User: An arginine on a strand of my target, an asterid glycosyltransferase, faces the framework and CDR2 of a nanobody. Here are the sequences.

Target: MTISRQGKKQKVLMFPWLGHGHISPFLELAKKLNNTNLFDIYLCSTPANVSSIKKPLANDGSLAVRFIELHLRELPDLPPHLHTTNGLPLHLMPTLKKAFDKASPKFSRILEELQPDLLIYDLIQH

Starting nanobody: QVQLVESGGGLVQVGGSLRLSCVVSGSVSSLLALGWYRQAPGKRREMVADIFITGTKNYAGSVKGRFTISRDNAKKTSYLQMNNVKPEDTGVYYCRLITRGDYWGQGTQVTVSS

Backbone model:
Amino acid sequence: MTISRQGKKQKVLMFPWLGHGHISPFLELAKKLNNTNLFDIYLCSTPANVSSIKKPLANDGSLAVRFIELHLRELPDLPPHLHTTNGLPLHLMPTLKKAFDKASPKFSRILEELQPDLLIYDLIQH
Amino acid sequence: QVQLVESGGGLVQVGGSLRLSCVVSGSVSSLLALGWYRQAPGKRREMVADIFITGTKNYAGSVKGRFTISRDNAKKTSYLQMNNVKPEDTGVYYCRLITRGDYWGQGTQVTVSS
């Protein structure tokens, strides 16, 4: 097969926990991997986190990360803007964890469809 | 068989506009992401934009603010609206579908002339 594109990139999916303290190390790793030109890098998080991450990245032209939104179930006391640990009242943390765990089928679907070559994820310690 | 057919390419003057379409035919499990890539002569194929089934859009920095990606899931189609085109936008534009793997179209030529 004669390939006109050079270096078919492998897909890396990053799935950190829902706080900036967990996401920031993944973004630093993504920057290093992007500099190799060997990887298509995807980061999966909630719309609330994706929105807050993209603002700083608009001013950093060196980071090329493609975001995939994971939409958690909307609950009466956990509306979508609270689908993050950033500024979350402590009493809602268990509710966020439950919403995150209930999103497992949606995340499994992303894995099936994206078929990443590498998955990098957080272990959440409570 | 899954096939991706691009259309809408051609000659456009600097500062002009062009709309590309990509129609997916065949049986697919889902349309996780539809994307556009481009390749200029002697250069690597680069991502231009993609749109995920959740509605999330991603753009290369070089086209942000000028290009808009959209999708029509019922028609299994993605669109790339190219506004305020520049000579650097010249190249072959390829459609990409992510659904249990990757599928690519054959490409459509876009040429920006002064």
């Amino acid at each position: 097969m004669t390939i006109s594109r050079q270096g078919k990139k492998q897909k890396v999916l990053m799935f950190p926990w829902l706080g900036h303290g967990h996401i920031s190390p993944f973004l630093e790793l993504a920057k290093k991997l992007n500099n190799t030109n060997l990887f298509d890098i995807y980061l999966c998080s909630t719309p609330a986190n994706v929105s807050s991450i993209k603002k700083p990245l608009a001013n950093d032209g060196s980071l090329a990360v493609r975001f995939i939104e994971l939409h958690l179930r909307e609950l009466p006391d956990l509306p979508p803007h609270l689908h993050t640990t950033n500024g979350l009242p402590l009493h809602l943390m268990p509710t966020l964890k439950k919403a995150f765990d209930k999103a497992s089928p949606k995340f499994s679907r992303i894995l099936e469809e994206l078929q990443p070559d590498l998955l990098i994820y957080d272990l959440i310690q409570h | 068989q899954v096939q991706l057919v691009e259309s809408g390419g051609g000659l456009v003057q600097v500062g002009g506009s062009l709309r590309l379409s990509c129609v997916v035919s065949g049986s697919v499990s889902s349309l996780l992401a539809l994307g556009w890539y481009r390749q200029a002569p002697g250069k690597r194929r680069e991502m231009v934009a993609d749109i995920f089934i959740t509605g999330t859009k991603n753009y290369a920095g070089s086209v942000k603010g000028r290009f808009t990606i959209s999708r029509d899931n019922a028609k299994k189609t993605s669109y790339l609206q190219m506004n305020n085109v520049k000579p650097e936008d010249t190249g072959v534009y390829y459609c990409r579908l992510i659904t249990r793997g990757d599928y690519w179209g054959q490409g459509t030529q876009v040429t920006v002339s002064s």

How do they meet?

Reply: That arginine, R66, forms a salt bridge with binder D50. CDR1 lies against the target helix carrying E113, and CDR3 reaches from there to target K11 and D40. Numbering is sequential along each chain, not an antibody scheme. All structures and binding effects here are computed, with no experimental test. Each step mutates the parent, the best nanobody so far.

User: What does L32F+G101D do?

Reply: Predicted affinity rises, making this the parent. In CDR1, F32 keeps leucine's contacts with target E113 and L114, perhaps covering them better with its ring. In CDR3, D101 loses glycine's backbone hydrogen bond to target Q115, but binder R100 now rests against that glutamine. Neither mutation can take sole credit.

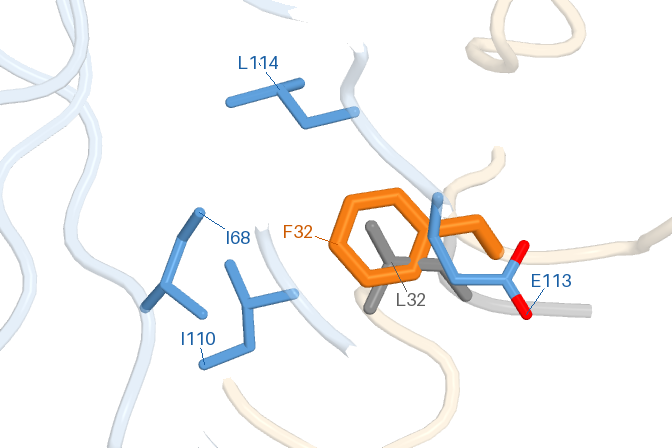
L32F near target I110, E113 and L114, with the old side chain gray, the new one orange and target residues blue. The close-ups each come from a single predicted structure, whose polar contacts are dashed; some don't hold up in repeat predictions, and the text doesn't count them.

User: And S30D+F52L?

Reply: The modelled interaction gets much weaker. D30 replaces a hydrogen bond to target E113 with a nearby negative charge, probably repulsive. In CDR2, the smaller L52 still touches target I68 but loses the ring's contact with Y42.

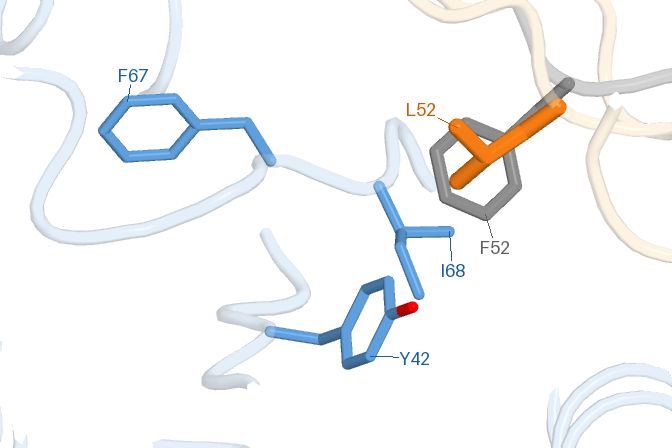
F52L beside target Y42 and I68.

User: What about N58G+D102N?

Reply: It ranks far worse, with no reliable binding geometry. The parent's N58, in CDR2, lies against target R66 and hydrogen-bonds to the F67 backbone, while its D102, in CDR3, pairs with target K11. Glycine removes one side chain and asparagine neutralizes the other; either could matter.

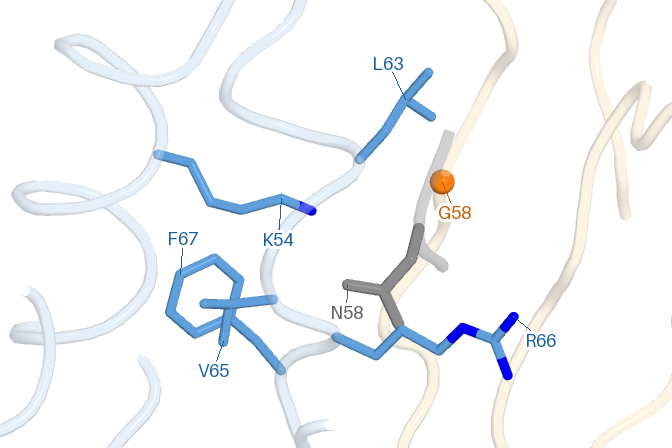
N58G near target R66 and F67.

User: How does D50W+T56Y fare in CDR2?

Reply: Predicted affinity falls sharply, and the model cannot place the nanobody confidently. Tryptophan cannot form D50's salt bridge to target R66, and tyrosine may be too bulky where T56 hydrogen-bonds to the backbone of target E69.

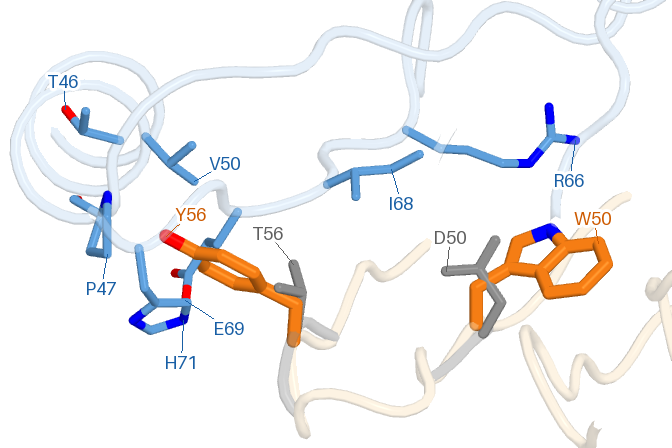
D50W+T56Y overlaid on the parent's pose, near target R66 and E69.

User: F32D+D102S?

Reply: This pair is predicted to be strongly deleterious, leaving the pose uncertain. Aspartate is plausibly a poor replacement for a ring touching acidic E113 and hydrophobic L114 on the target. Serine also lacks the charge that pairs with target K11.

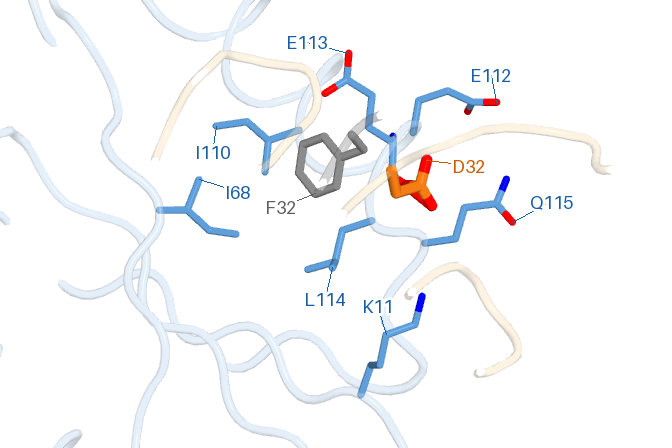
F32D near target E113 and L114.

User: What happens with S30Y?

Reply: It is predicted to be neutral, so the parent stays. Serine's hydrogen bond to target E113 gives way to a ring lying against R109 and E113. The new contact may offset the lost bond.

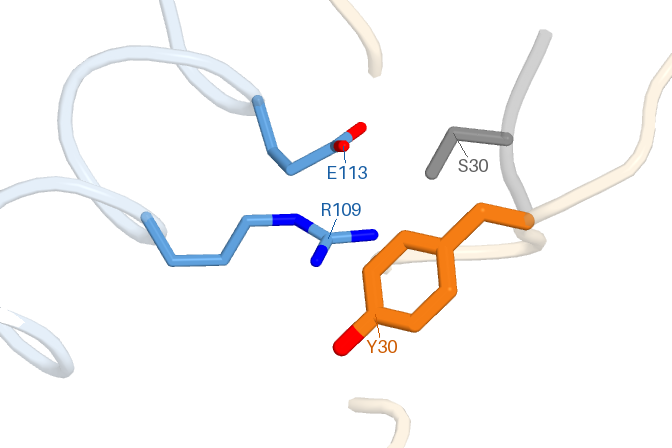
S30Y beside target R109 and E113.

User: And S30Y+I98Y?

Reply: That ranks far worse. Y30 makes the same contacts as it does alone, which points to I98Y in CDR3. Isoleucine only grazes target Y42 and L114; tyrosine presses against Y42, and binder R100 loses its backbone hydrogen bond to target E113. The larger ring may displace the loop.

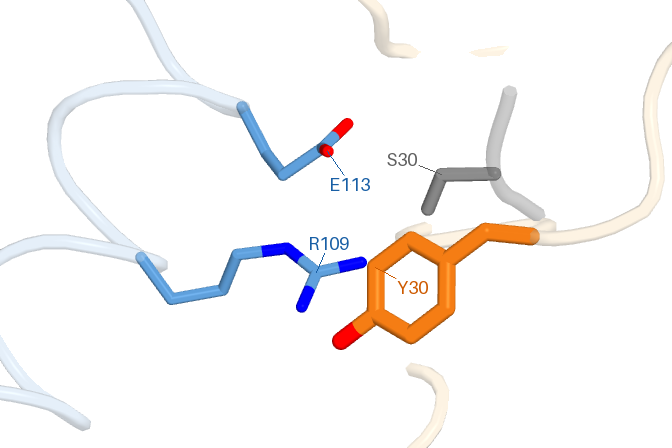
S30Y near target R109 and E113, with the parent overlaid on the new pose.

User: What about T54Y+I98V?

Reply: The modelled interaction gets weaker. Binder position 54, in CDR2, trades a faint contact with target E69 for one with I110. V98 merely brushes target K11, Y42 and L114. Binder D102 loses its salt bridge to K11, a possible cost that cannot be assigned to either mutation.

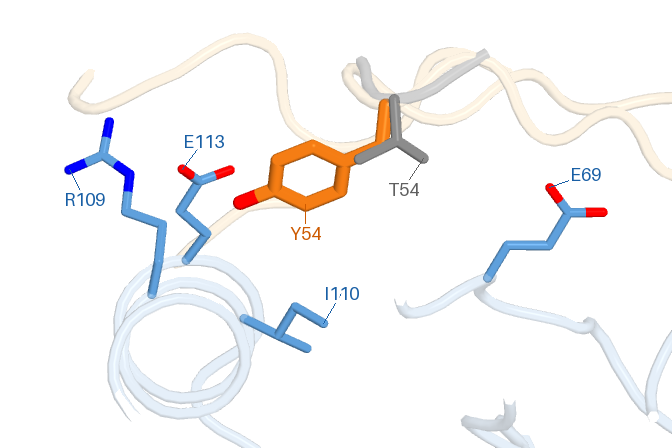
T54Y near target E69 and I110.

User: How about N58Y+D102Y?

Reply: Together they are predicted to diminish binding greatly, and no dependable pose emerges. Tyrosines replace both the amide that bonds to the target's F67 backbone and the acid that pairs with its K11.

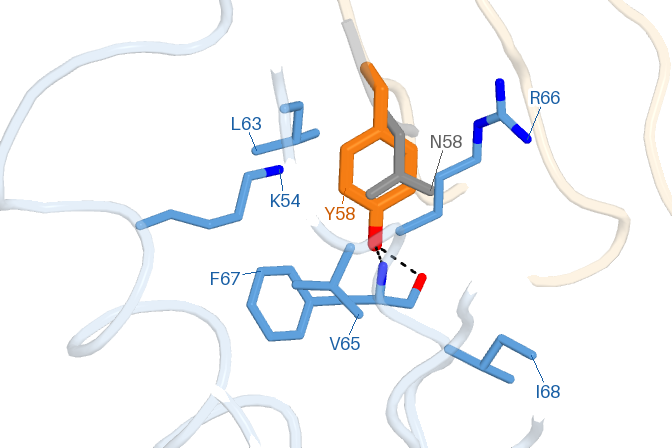
N58Y near target R66 and F67.

User: What does S29R+A33N do in CDR1?

Reply: It is predicted to boost binding and becomes the parent. Neither old residue holds a lasting contact. R29 forms salt bridges with target E112 and E113, despite the positive R109 nearby, while N33 just brushes E113 and L114. Binder I53 settles against target R109 and E113, although S30 and F32 lose their helix contacts. The salt bridges are a plausible cause, but R29 is not tested alone.

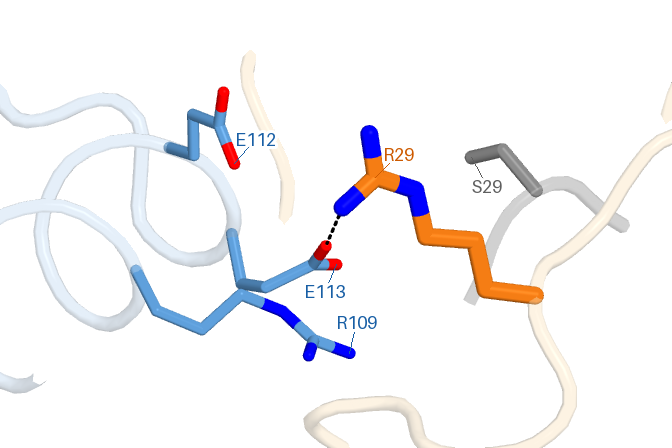
S29R beside target R109, E112 and E113.

User: And R29H+N58Q?

Reply: Predicted affinity falls steeply, without a trustworthy pose. Mostly uncharged histidine is a poor substitute for arginine beside target E112 and E113. Glutamine keeps N58's amide, but its extra length may misalign the bond to the target's F67 backbone.

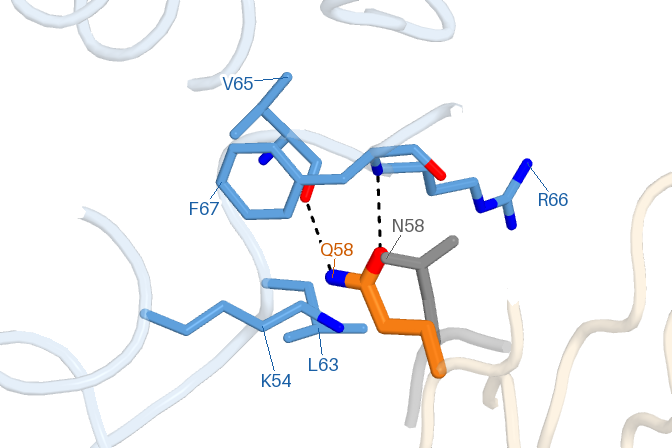
N58Q near target R66 and F67.

User: D50M+R100P?

Reply: The variant ranks far worse, and its placement is unresolved. Methionine cannot make the salt bridge to target R66. In CDR3, the parent's R100 touches target Q115 and hydrogen-bonds to K8 through its backbone; proline shortens the side chain and may constrain the loop.

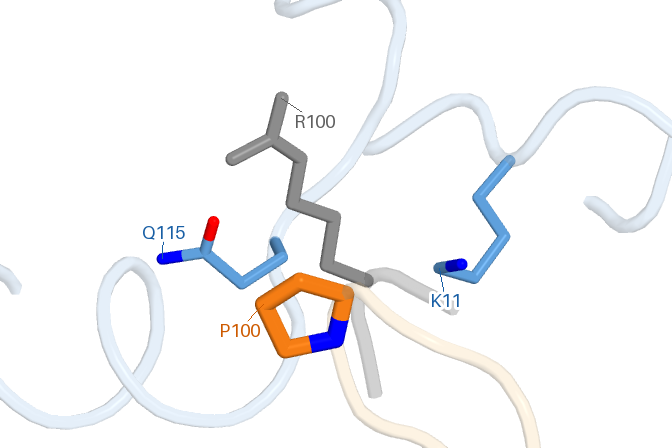
R100P overlaid on the parent's pose, near target K11 and Q115.

User: What about N33R+Y59W?

Reply: The modelled interaction becomes far weaker, with no clear docking position. Binder N33 only skims target E113 and L114, and Y59, in CDR2, skims target L63. Losing such light contacts does not explain the result, though larger side chains might crowd the interface.

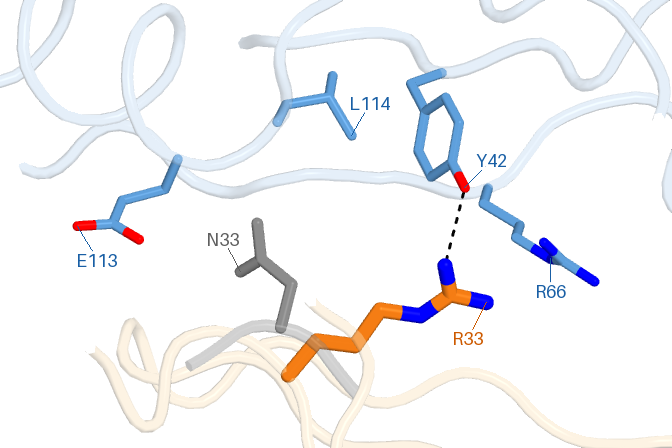
N33R near target R66, E113 and L114.

User: What does N58M do alone?

Reply: It is predicted to be severely deleterious, and the pose becomes unreliable. Methionine could still lie against target R66 but lacks the amide for bonding to the F67 backbone, suggesting that nonpolar contact is not enough.

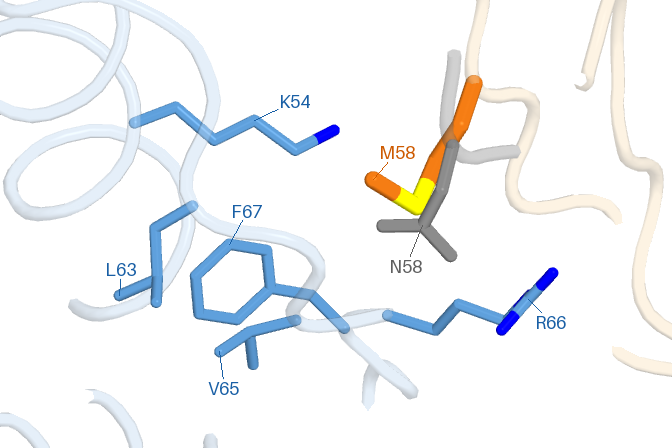
N58M near target R66 and F67.

User: And N58Y alone?

Reply: Predicted affinity falls drastically, again without a settled pose. Tyrosine can hydrogen-bond, but its hydroxyl probably sits too far out to meet the target's F67 backbone. The loss needs no accompanying mutation at binder D102.

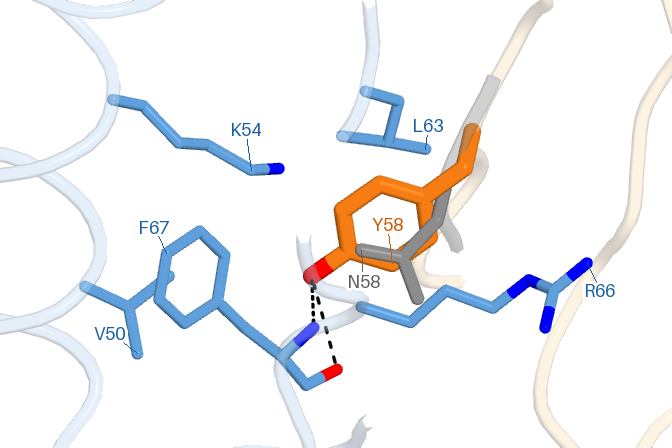
N58Y near target K54, R66 and F67.

User: How does I53L fare in CDR2?

Reply: It ranks better and is carried forward. Isoleucine lies against target R109 and E113, whereas leucine makes no persistent contact. The nanobody repositions: R29 rests against target E112, S30 regains its hydrogen bond to E113, and F32 meets I110, while binder T54 lets go of target E69 and I110. Removing the branch near the backbone may let CDR1 seat better.

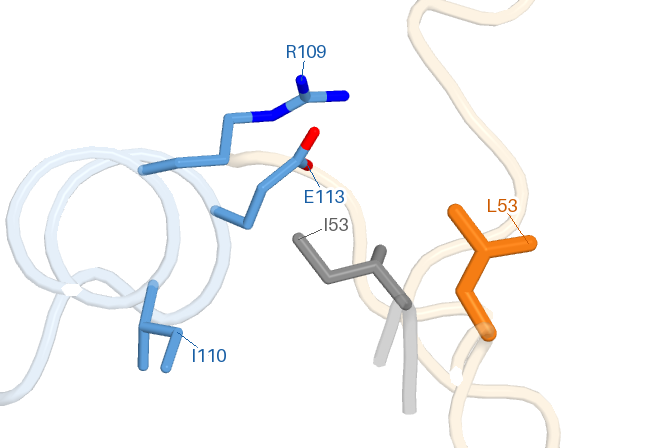
I53L near target R109, I110 and E113.

User: F52M+N58F?

Reply: These are predicted to diminish binding severely, leaving no convincing pose. Flexible methionine replaces the ring against target Y42 and I68, and phenylalanine's side chain cannot hydrogen-bond to the target's F67 backbone.

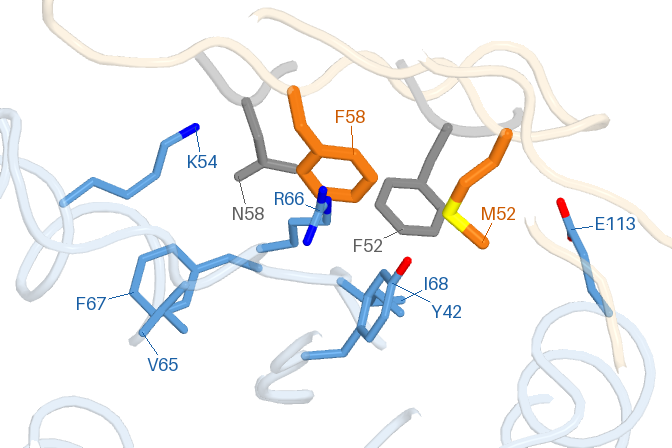
F52M+N58F near target Y42, R66, F67 and I68.

User: And D50Q+K57Y?

Reply: The modelled interaction gets much weaker, and the arrangement is uncertain. Glutamine is polar but lacks the charge for target R66. Binder K57, in CDR2, bonds to target K54 through its backbone, which tyrosine retains, so the lost salt bridge is the more obvious suspect, though it is not isolated.

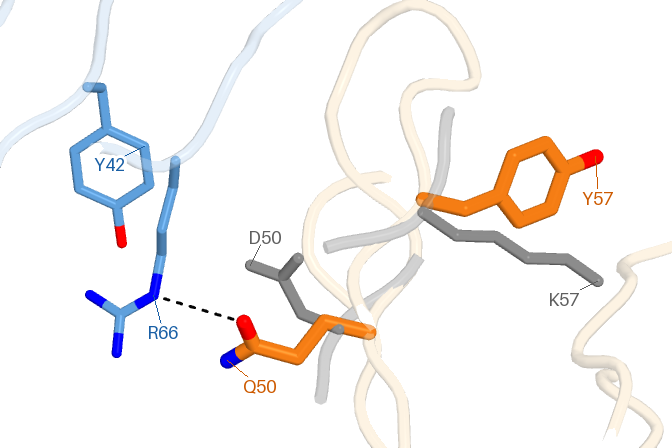
D50Q+K57Y, with target Y42 and R66 drawn.

User: Which design is best overall?

Reply: The one carrying S29R+L32F+A33N+I53L+G101D. It ranks far better than the start, with a confidently modelled interface.

Final nanobody: QVQLVESGGGLVQVGGSLRLSCVVSGSVRSLFNLGWYRQAPGKRREMVADIFLTGTKNYAGSVKGRFTISRDNAKKTSYLQMNNVKPEDTGVYYCRLITRDDYWGQGTQVTVSS

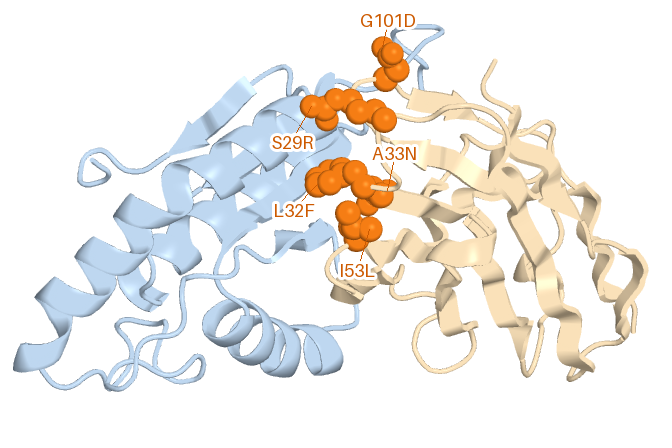
The final complex, target pale blue and binder pale orange, with side chains that differ from the start as orange spheres.

User: What does this target want from a binder?

Reply: Along the target's strands, the predictions favor keeping N58, whose short amide meets the F67 backbone; methionine or tyrosine alone is enough to lose the pose. They also favor acidic D50 opposite target R66, aromatic F52 against Y42 and I68, and acidic D102 beside K8 and K11, although those positions change only in pairs. Binder R96 holds a further salt bridge to target D40.

At the target's helix, the favored design offers positive R29 and R100 to the acidic patch at E112 and E113, and aromatic F32 to I110 and L114. Binder position 30 accepts serine or tyrosine, and leucine outranks isoleucine at 53. The predictions argue against replacing N58 or enlarging I98 to tyrosine and, more tentatively, against neutralizing D50 or D102 or placing acids at binder positions 30 and 32, next to target E113.